# Side-chain swaps in a minibinder against H/ACA ribonucleoprotein complex subunit 2

The target is H/ACA ribonucleoprotein complex subunit 2 from leotiomyceta.

Target sequence: MADQSAAWPLADDALQQEILDLVQQCQHYRQLKKGANEATKTLNRGVSELIILAADTNPLSIVLHLPLLSEDKNVPYVYVKSKTALGRACGVSRAVIAASITSNEGSELAGPIRALRDKIERLAI

Starting binder sequence: NEQKREYRRQLRFFKRELRKHERRYRKYSKKGSEKAKKKVVILKALLVMVRRAIAELQELIAQ

A model of the two together, with the target as the first chain:
């Protein structure tokens, strides 16, 4: 049983599509790490710009260390509704319960990433 | 079995994190700055989620 009421902040449908589109672009530019373990590493190394989590992860506790660590590292995070949709955006055929958008100083995605981070930070207030 | 061992490991981790962030919550609750007030709101929400995760793990282990 997925406890989506505990998954906060949760993206609405419009924001979710924006997040997934950006994730797909980040995968193409190699600015994406997939999976909870890889996301944890990016947070510890200080190279994570944004953490994306799937609210339908069962049990949700599997990914909960990422919001905790993200708070420690002052990195924004957001839930999308579907781990299957996140997997597709990451370019894999399996579900993905967590992903990390990583820093790249020369990236054409720096502007879009900043804009999305700003939207998500407003949800957390 | 192996799945239950994983749940118990996660439970120990979250109990440690709960205590850590409860201390942070109390620390920021004593401060009056706008940054501290925002941190209190965020920490309160996170503690609720951690407590729910602990309860869910305990239930899964009991199955």

All structures and effects on binding described here are predicted by computation, and none has been measured.

## The two binder helices

What does Glu17Ile, in the first helix, do to the starting design?

Result: The swap is predicted to be damaging. Binder Glu17 lies against target Leu68 and near the like charge of Asp72, so a hydrophobic replacement looks reasonable. Yet the variant cannot be placed reliably on the target, and the contacts do not explain why. The starting design remains the current lead.

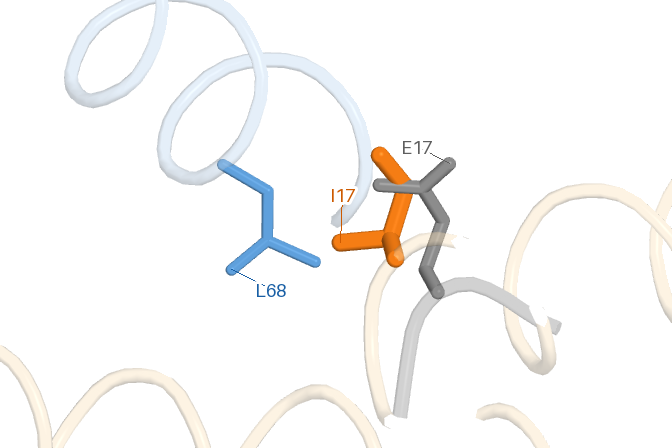
Glu17Ile is shown beside target Leu68, with the old side chain gray, the new one orange and the target blue. Here and below, any dashes link polar atoms that lie close in one sampled model; the text follows the consensus of the predictions, so the two can differ.

How does Glu56Leu, in the second helix, fare?

Result: It comes out behind in the prediction. Binder Glu56 has no steady target partner, but with leucine the binding arrangement becomes uncertain. The cost may be indirect, perhaps from replacing an exposed charge with a greasy group.

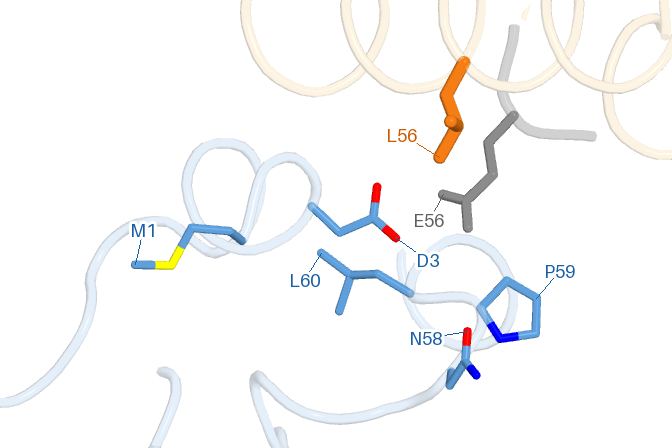
Glu56Leu is shown with target Asp3, Asn58, Pro59 and Leu60.

What follows from Arg24Trp + Leu46Ala?

Result: The pair is predicted to be damaging, and no dependable complex emerges. Binder Arg24 only grazes target Glu71 and Asp72, whereas binder Leu46 nestles against target Pro67, Leu68 and Glu71. Alanine plausibly leaves a hollow there, although the bulky tryptophan may share the blame.

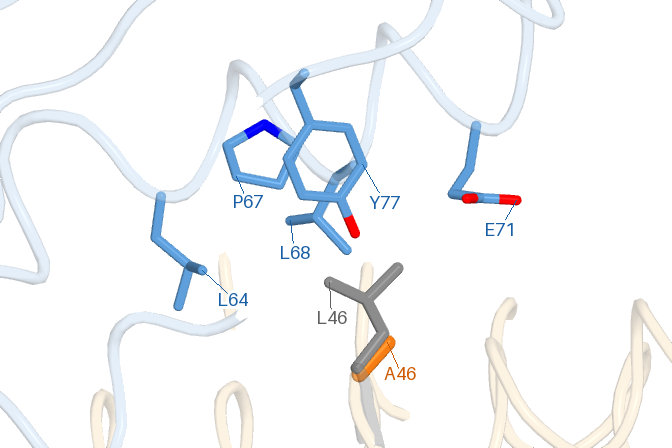
Leu46Ala is overlaid on the earlier design's pose, among target Leu64, Pro67, Leu68, Glu71 and Tyr77.

## Around target Trp8 and Glu71

How does Ala45His, in the second helix, compare with the starting design?

Result: It comes out far ahead in the prediction and becomes the current lead. Binder Ala45 makes no lasting contact, but His45 rests against target Trp8, and binder Ile42 now meets that residue too. The histidine ring probably gives the broad tryptophan ring a surface that a methyl group cannot supply.

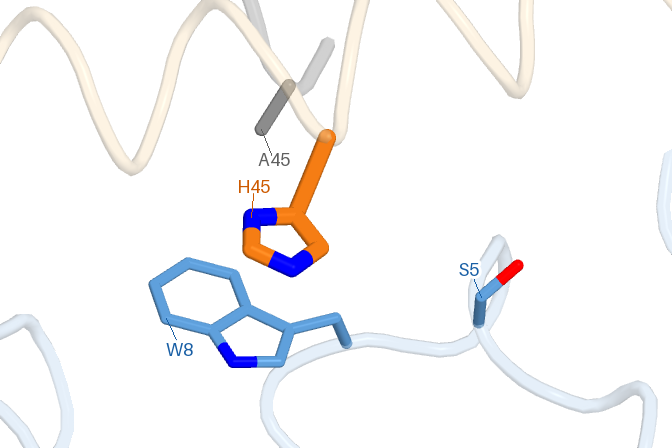
Ala45His is shown with target Ser5 and Trp8.

With binder His45 in place, what is the effect of Arg24Asn + Glu56Arg?

Result: This design is predicted to be very damaging. In the current lead, binder Arg24 forms a salt bridge with target Glu71, which the shorter, neutral asparagine no longer engages. Binder position 56 loses its faint touch on target Ser61. Elsewhere, binder His21 gains target Leu68, while binder Met49 leaves target Leu60. The lost charge pair is a likely contributor, but its effect is not isolated.

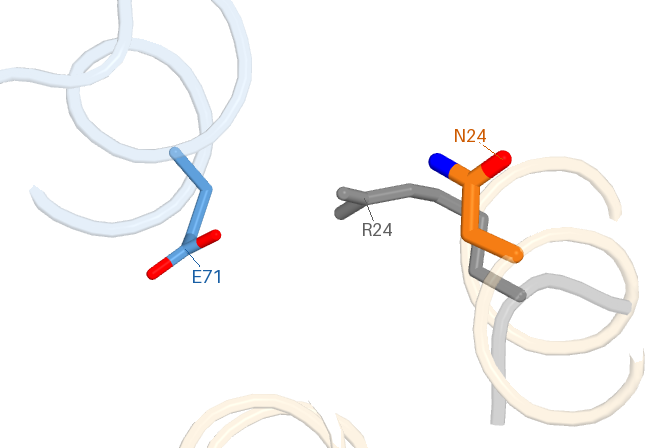
Arg24Asn is shown with target Glu71.

Where does Phe13Leu + His45Arg leave the binder?

Result: It falls far behind in the prediction. Binder Phe13 covers target His65 and Leu68, and binder His45 meets target Trp8. With both rings replaced, the binder has no clear placement, and either swap could be responsible.

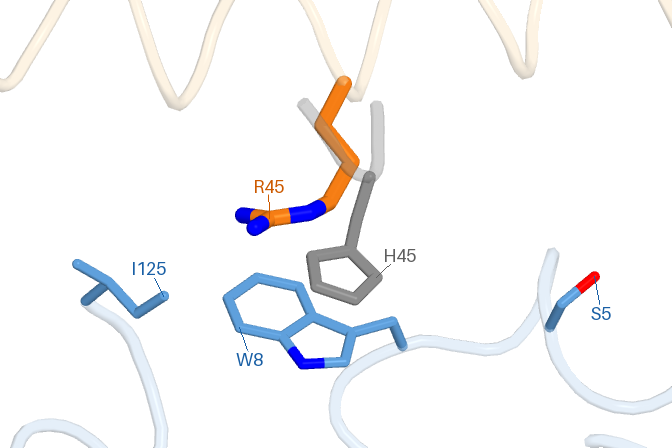
His45Arg appears with target Ser5, Trp8 and Ile125.

What happens with His45Thr + Met49Trp?

Result: The combination is predicted to be strongly damaging, with no trustworthy bound structure. Threonine may be too short to replace binder His45 against target Trp8. Binder Met49 fits among target Ala6, Leu60 and Leu64, where a rigid tryptophan may be harder to accommodate than a flexible methionine.

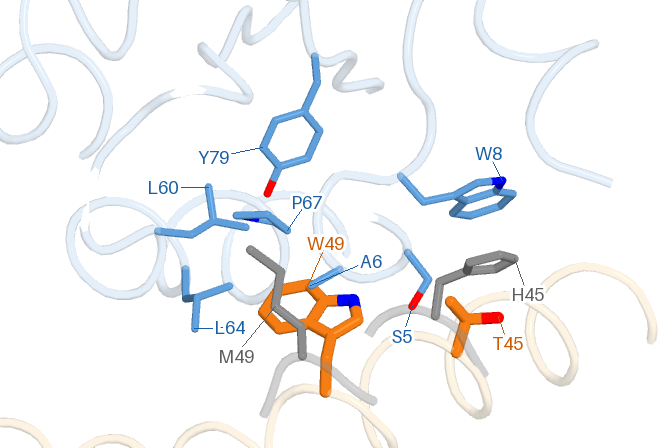
His45Thr + Met49Trp is shown with target Ala6, Trp8, Leu60 and Leu64.

How does Leu18Lys + His45Ala perform?

Result: In the prediction it comes out far behind. Ala45 still touches target Trp8 here, and binder Glu56 gains a hydrogen bond to target Ser61, so the contacts alone do not explain the drop. Binder position 18 has no steady target contact with either side chain. Undoing the histidine swap probably matters, and lysine might also disturb the binder's own fold.

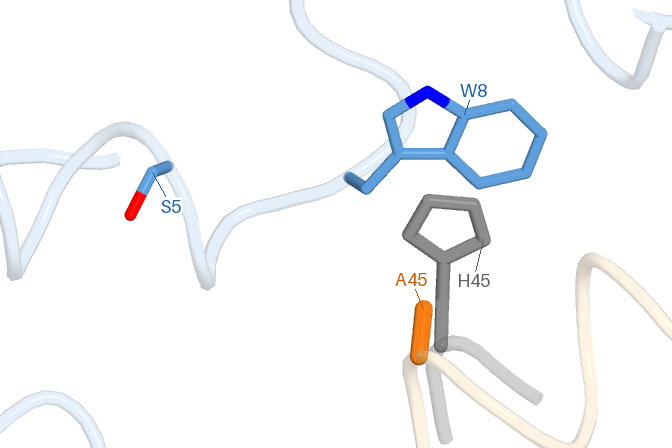
His45Ala is shown with target Ser5 and Trp8.

## The charged rim and the hydrophobic centre

What comes of Arg24Lys + Lys38Arg, which keeps both positive charges?

Result: The pair is predicted to be highly advantageous and joins His45 in the current lead. Binder Lys24 keeps the salt bridge to target Glu71 and adds one to Asp72. Binder Arg38 leans on target Ala124, as the lysine does before the swap. New hydrogen bonds run from binder His21 to target Glu71 and from binder Lys39 to that glutamate's backbone. A better fit around this acidic patch is a reasonable explanation, though neither swap can be credited alone.

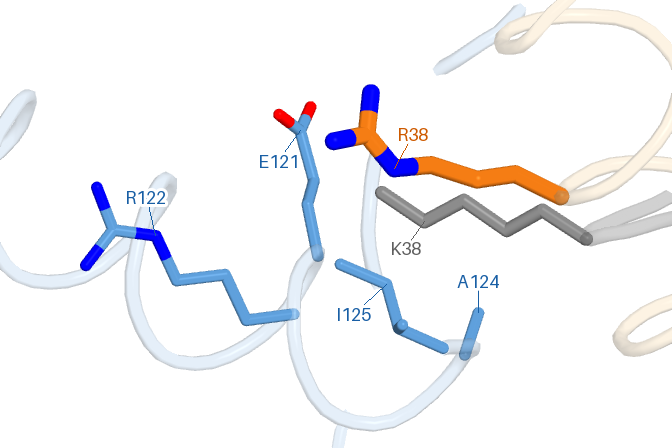
Lys38Arg is shown with target Glu121, Arg122, Ala124 and Ile125.

How does this lead respond to Lys20Tyr + His45Met + Leu46Phe?

Result: The design comes out far behind in the prediction, and its position on the target is unresolved. Tyrosine lacks the charge that pairs binder Lys20 with target Asp72, and methionine removes the ring facing target Trp8. Phenylalanine may crowd the space beside target Pro67, Leu68 and Glu71. These possible costs cannot be separated.

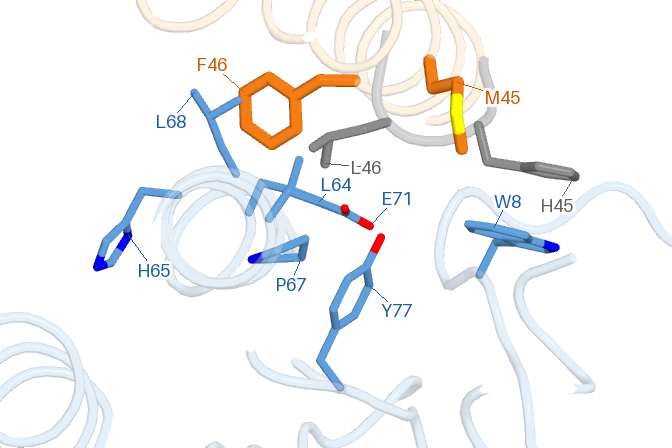
His45Met + Leu46Phe appears with target Trp8, Pro67, Leu68 and Glu71.

What about Ile42Leu + Leu46Met + Met49Phe, all hydrophobic exchanges?

Result: Together they are predicted to be severely damaging. In the current lead, binder Ile42 contacts target Trp8 and Tyr77, binder Leu46 sits on target Pro67, Leu68 and Glu71, and binder Met49 reaches target Ala6, Ala7, Leu60 and Leu64. The variant finds no convincing fit, which suggests that shape matters here as well as hydrophobicity.

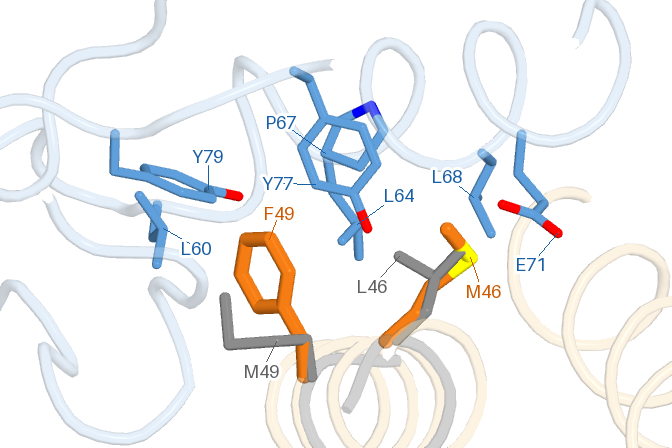
Leu46Met + Met49Phe is shown with target Leu60, Leu64, Pro67, Leu68 and Glu71.

What does Lys24Arg + Lys39Gln do?

Result: It puts the design far behind in the prediction. Binder Lys24 pairs with target Glu71 and Asp72, while binder Lys39 forms a salt bridge with target Glu71 and hydrogen bonds to its backbone and to target Asn74. Neither replacement holds a steady contact. Binder His21 also loses its bond to target Glu71, and binder Val41 leaves target Ala124. New contacts from binder Arg38 to the target's Glu121 backbone and from binder Ile42 to target Glu71 apparently cannot make up for the lost polar network.

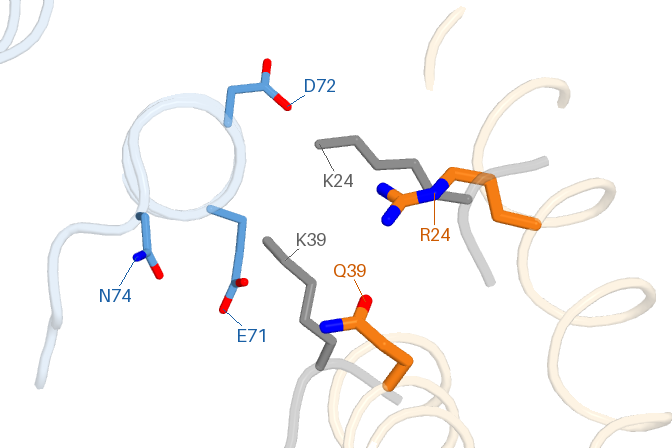
Lys24Arg + Lys39Gln is shown with target Glu71, Asp72 and Asn74.

## Around target His65 and Leu68

How does Phe13Tyr + Glu34Lys + Leu43Ile compare with the current lead?

Result: This design comes out ahead in the prediction, and all three swaps are carried forward. Binder Tyr13 lies across target His65 and Leu68, whereas Phe13 in the preceding lead reaches only His65. Binder Ile43 keeps the leucine's contact with target Glu71, which binder Ile42 now touches as well. Binder position 34 has no steady partner before or after, although a positive charge might suit the target's acidic patch from a distance. Which swap supplies the gain is unknown.

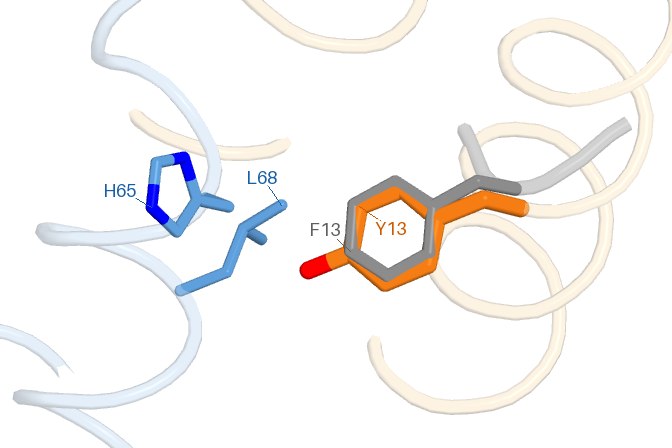
Phe13Tyr is shown with target His65 and Leu68.

What is the outcome of Phe14Leu + Lys39Gln + His45Phe?

Result: The set is predicted to be very damaging and yields no reliable complex. It shrinks the binder side chain covering target Leu64 and Leu68, removes a charge paired with target Glu71, and changes the ring against target Trp8. With so much altered, it cannot show whether phenylalanine alone would serve at binder position 45.

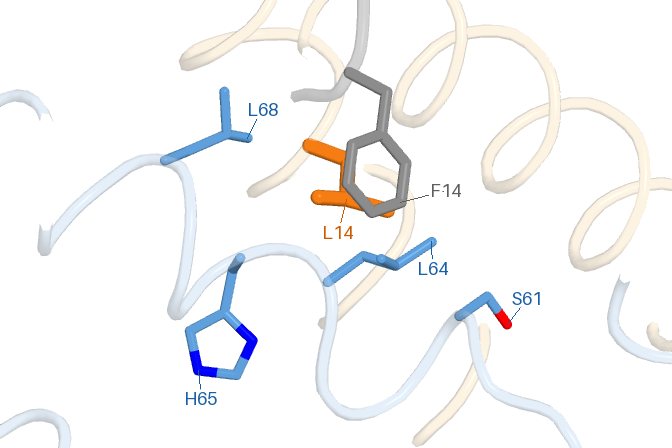
Phe14Leu appears with target Ser61, Leu64, His65 and Leu68.

What does Leu46Lys do on its own?

Result: The design lands far behind in the prediction. Lysine still touches target Leu68 and Glu71 but loses Pro67, and the binder shifts. Binder Phe14, Val48 and Met49 pick up target His65, Ala6 and Pro67, respectively. Meanwhile, binder His21 loses target Leu68 and Glu71, and binder Lys24 loses its salt bridge to Glu71. A charge seems poorly suited to this largely nonpolar spot, even with a glutamate nearby.

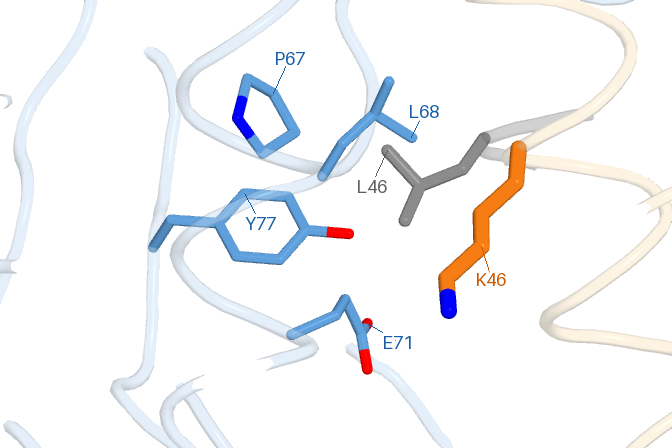
Leu46Lys is shown with target Pro67, Leu68, Glu71 and Tyr77.

## The second helix, facing target Trp8 and Ser61

How does His45Arg fare as a single swap?

Result: It is predicted to be strongly damaging. Arginine still lies against target Trp8, and binder Met49 gains target Pro67. However, binder His21 parts from target Leu68 and Glu71, and the salt bridge between binder Lys24 and target Glu71 breaks. Merely reaching Trp8 appears insufficient: the compact histidine may fit there while letting the first helix stay seated.

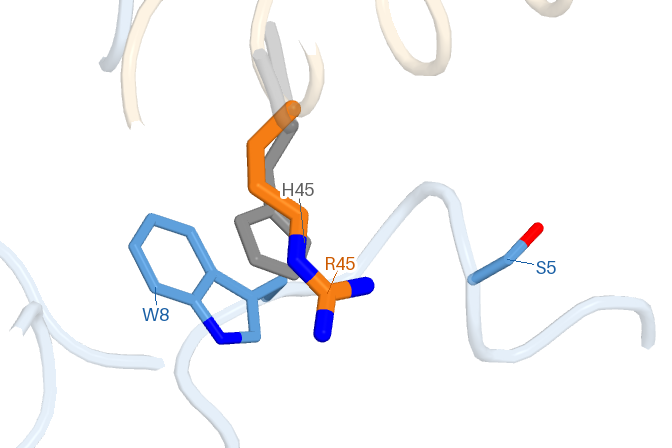
His45Arg is shown with target Ser5 and Trp8.

What is the effect of Glu56Asp?

Result: The swap is predicted to be tolerated, coming out about level, and the current lead stays unchanged. Binder Glu56 only brushes target Pro59 and Ser61, and the shorter aspartate makes no steady contact. Set beside the leucine result, this suggests that polarity or negative charge matters more here than reach.

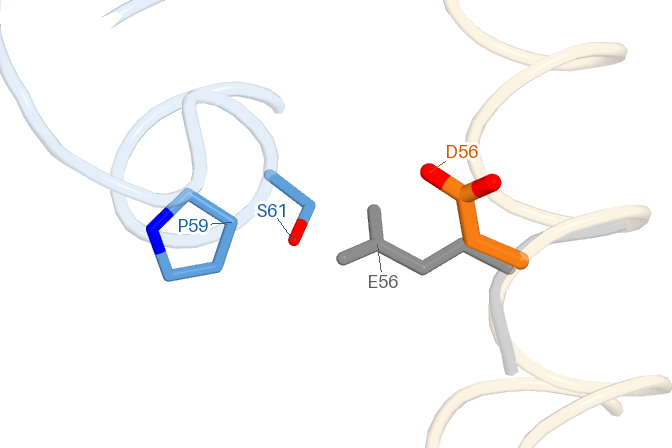
Glu56Asp is shown with target Pro59 and Ser61.

## The whole interface

The best design overall carries Phe13Tyr + Arg24Lys + Glu34Lys + Lys38Arg + Leu43Ile + Ala45His. It comes out far ahead of the starting design in the prediction, and its interface is modelled with confidence.

Its sequence: NEQKREYRRQLRYFKRELRKHERKYRKYSKKGSKKAKRKVVIIKHLLVMVRRAIAELQELIAQ

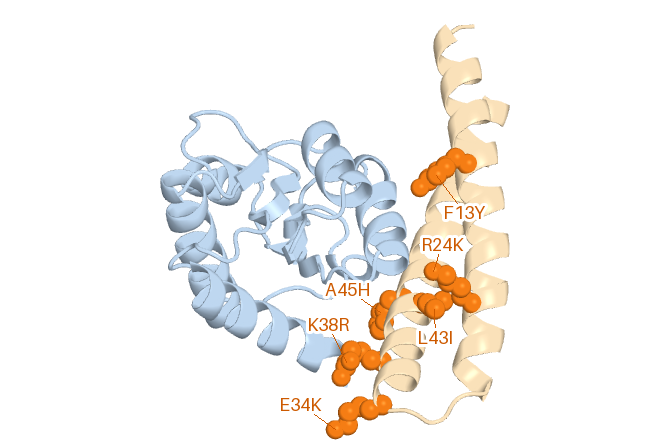
The whole final complex is shown with the target pale blue, the binder pale orange and the side chains that differ from the start as orange spheres.

The predictions favor a closely fitted hydrophobic centre. Binder Leu46 sits against target Pro67 and Leu68, the rings of binder Tyr13 and Phe14 cover target Leu64, His65 and Leu68, and flexible binder Met49 reaches target Ala6, Leu60 and Leu64. Beside target Trp8, they favor histidine at binder position 45, the only gain traced to a single swap, supported by binder Val41 and Ile42.

At the acidic rim formed by target Glu71 and Asp72, they favor lysines at binder positions 20, 24 and 39, with a hydrogen bond from binder His21. Binder Glu17 is preferred to isoleucine despite the like charge nearby, and binder position 56 accepts either acidic residue.

The clearest swaps to avoid in the binder are lysine at 46 and arginine at 45, followed by isoleucine at 17 and leucine at 56. Reshaping the central hydrophobic side chains or neutralizing the rim's positive charges is also predicted to be costly, although that evidence comes only from combined swaps.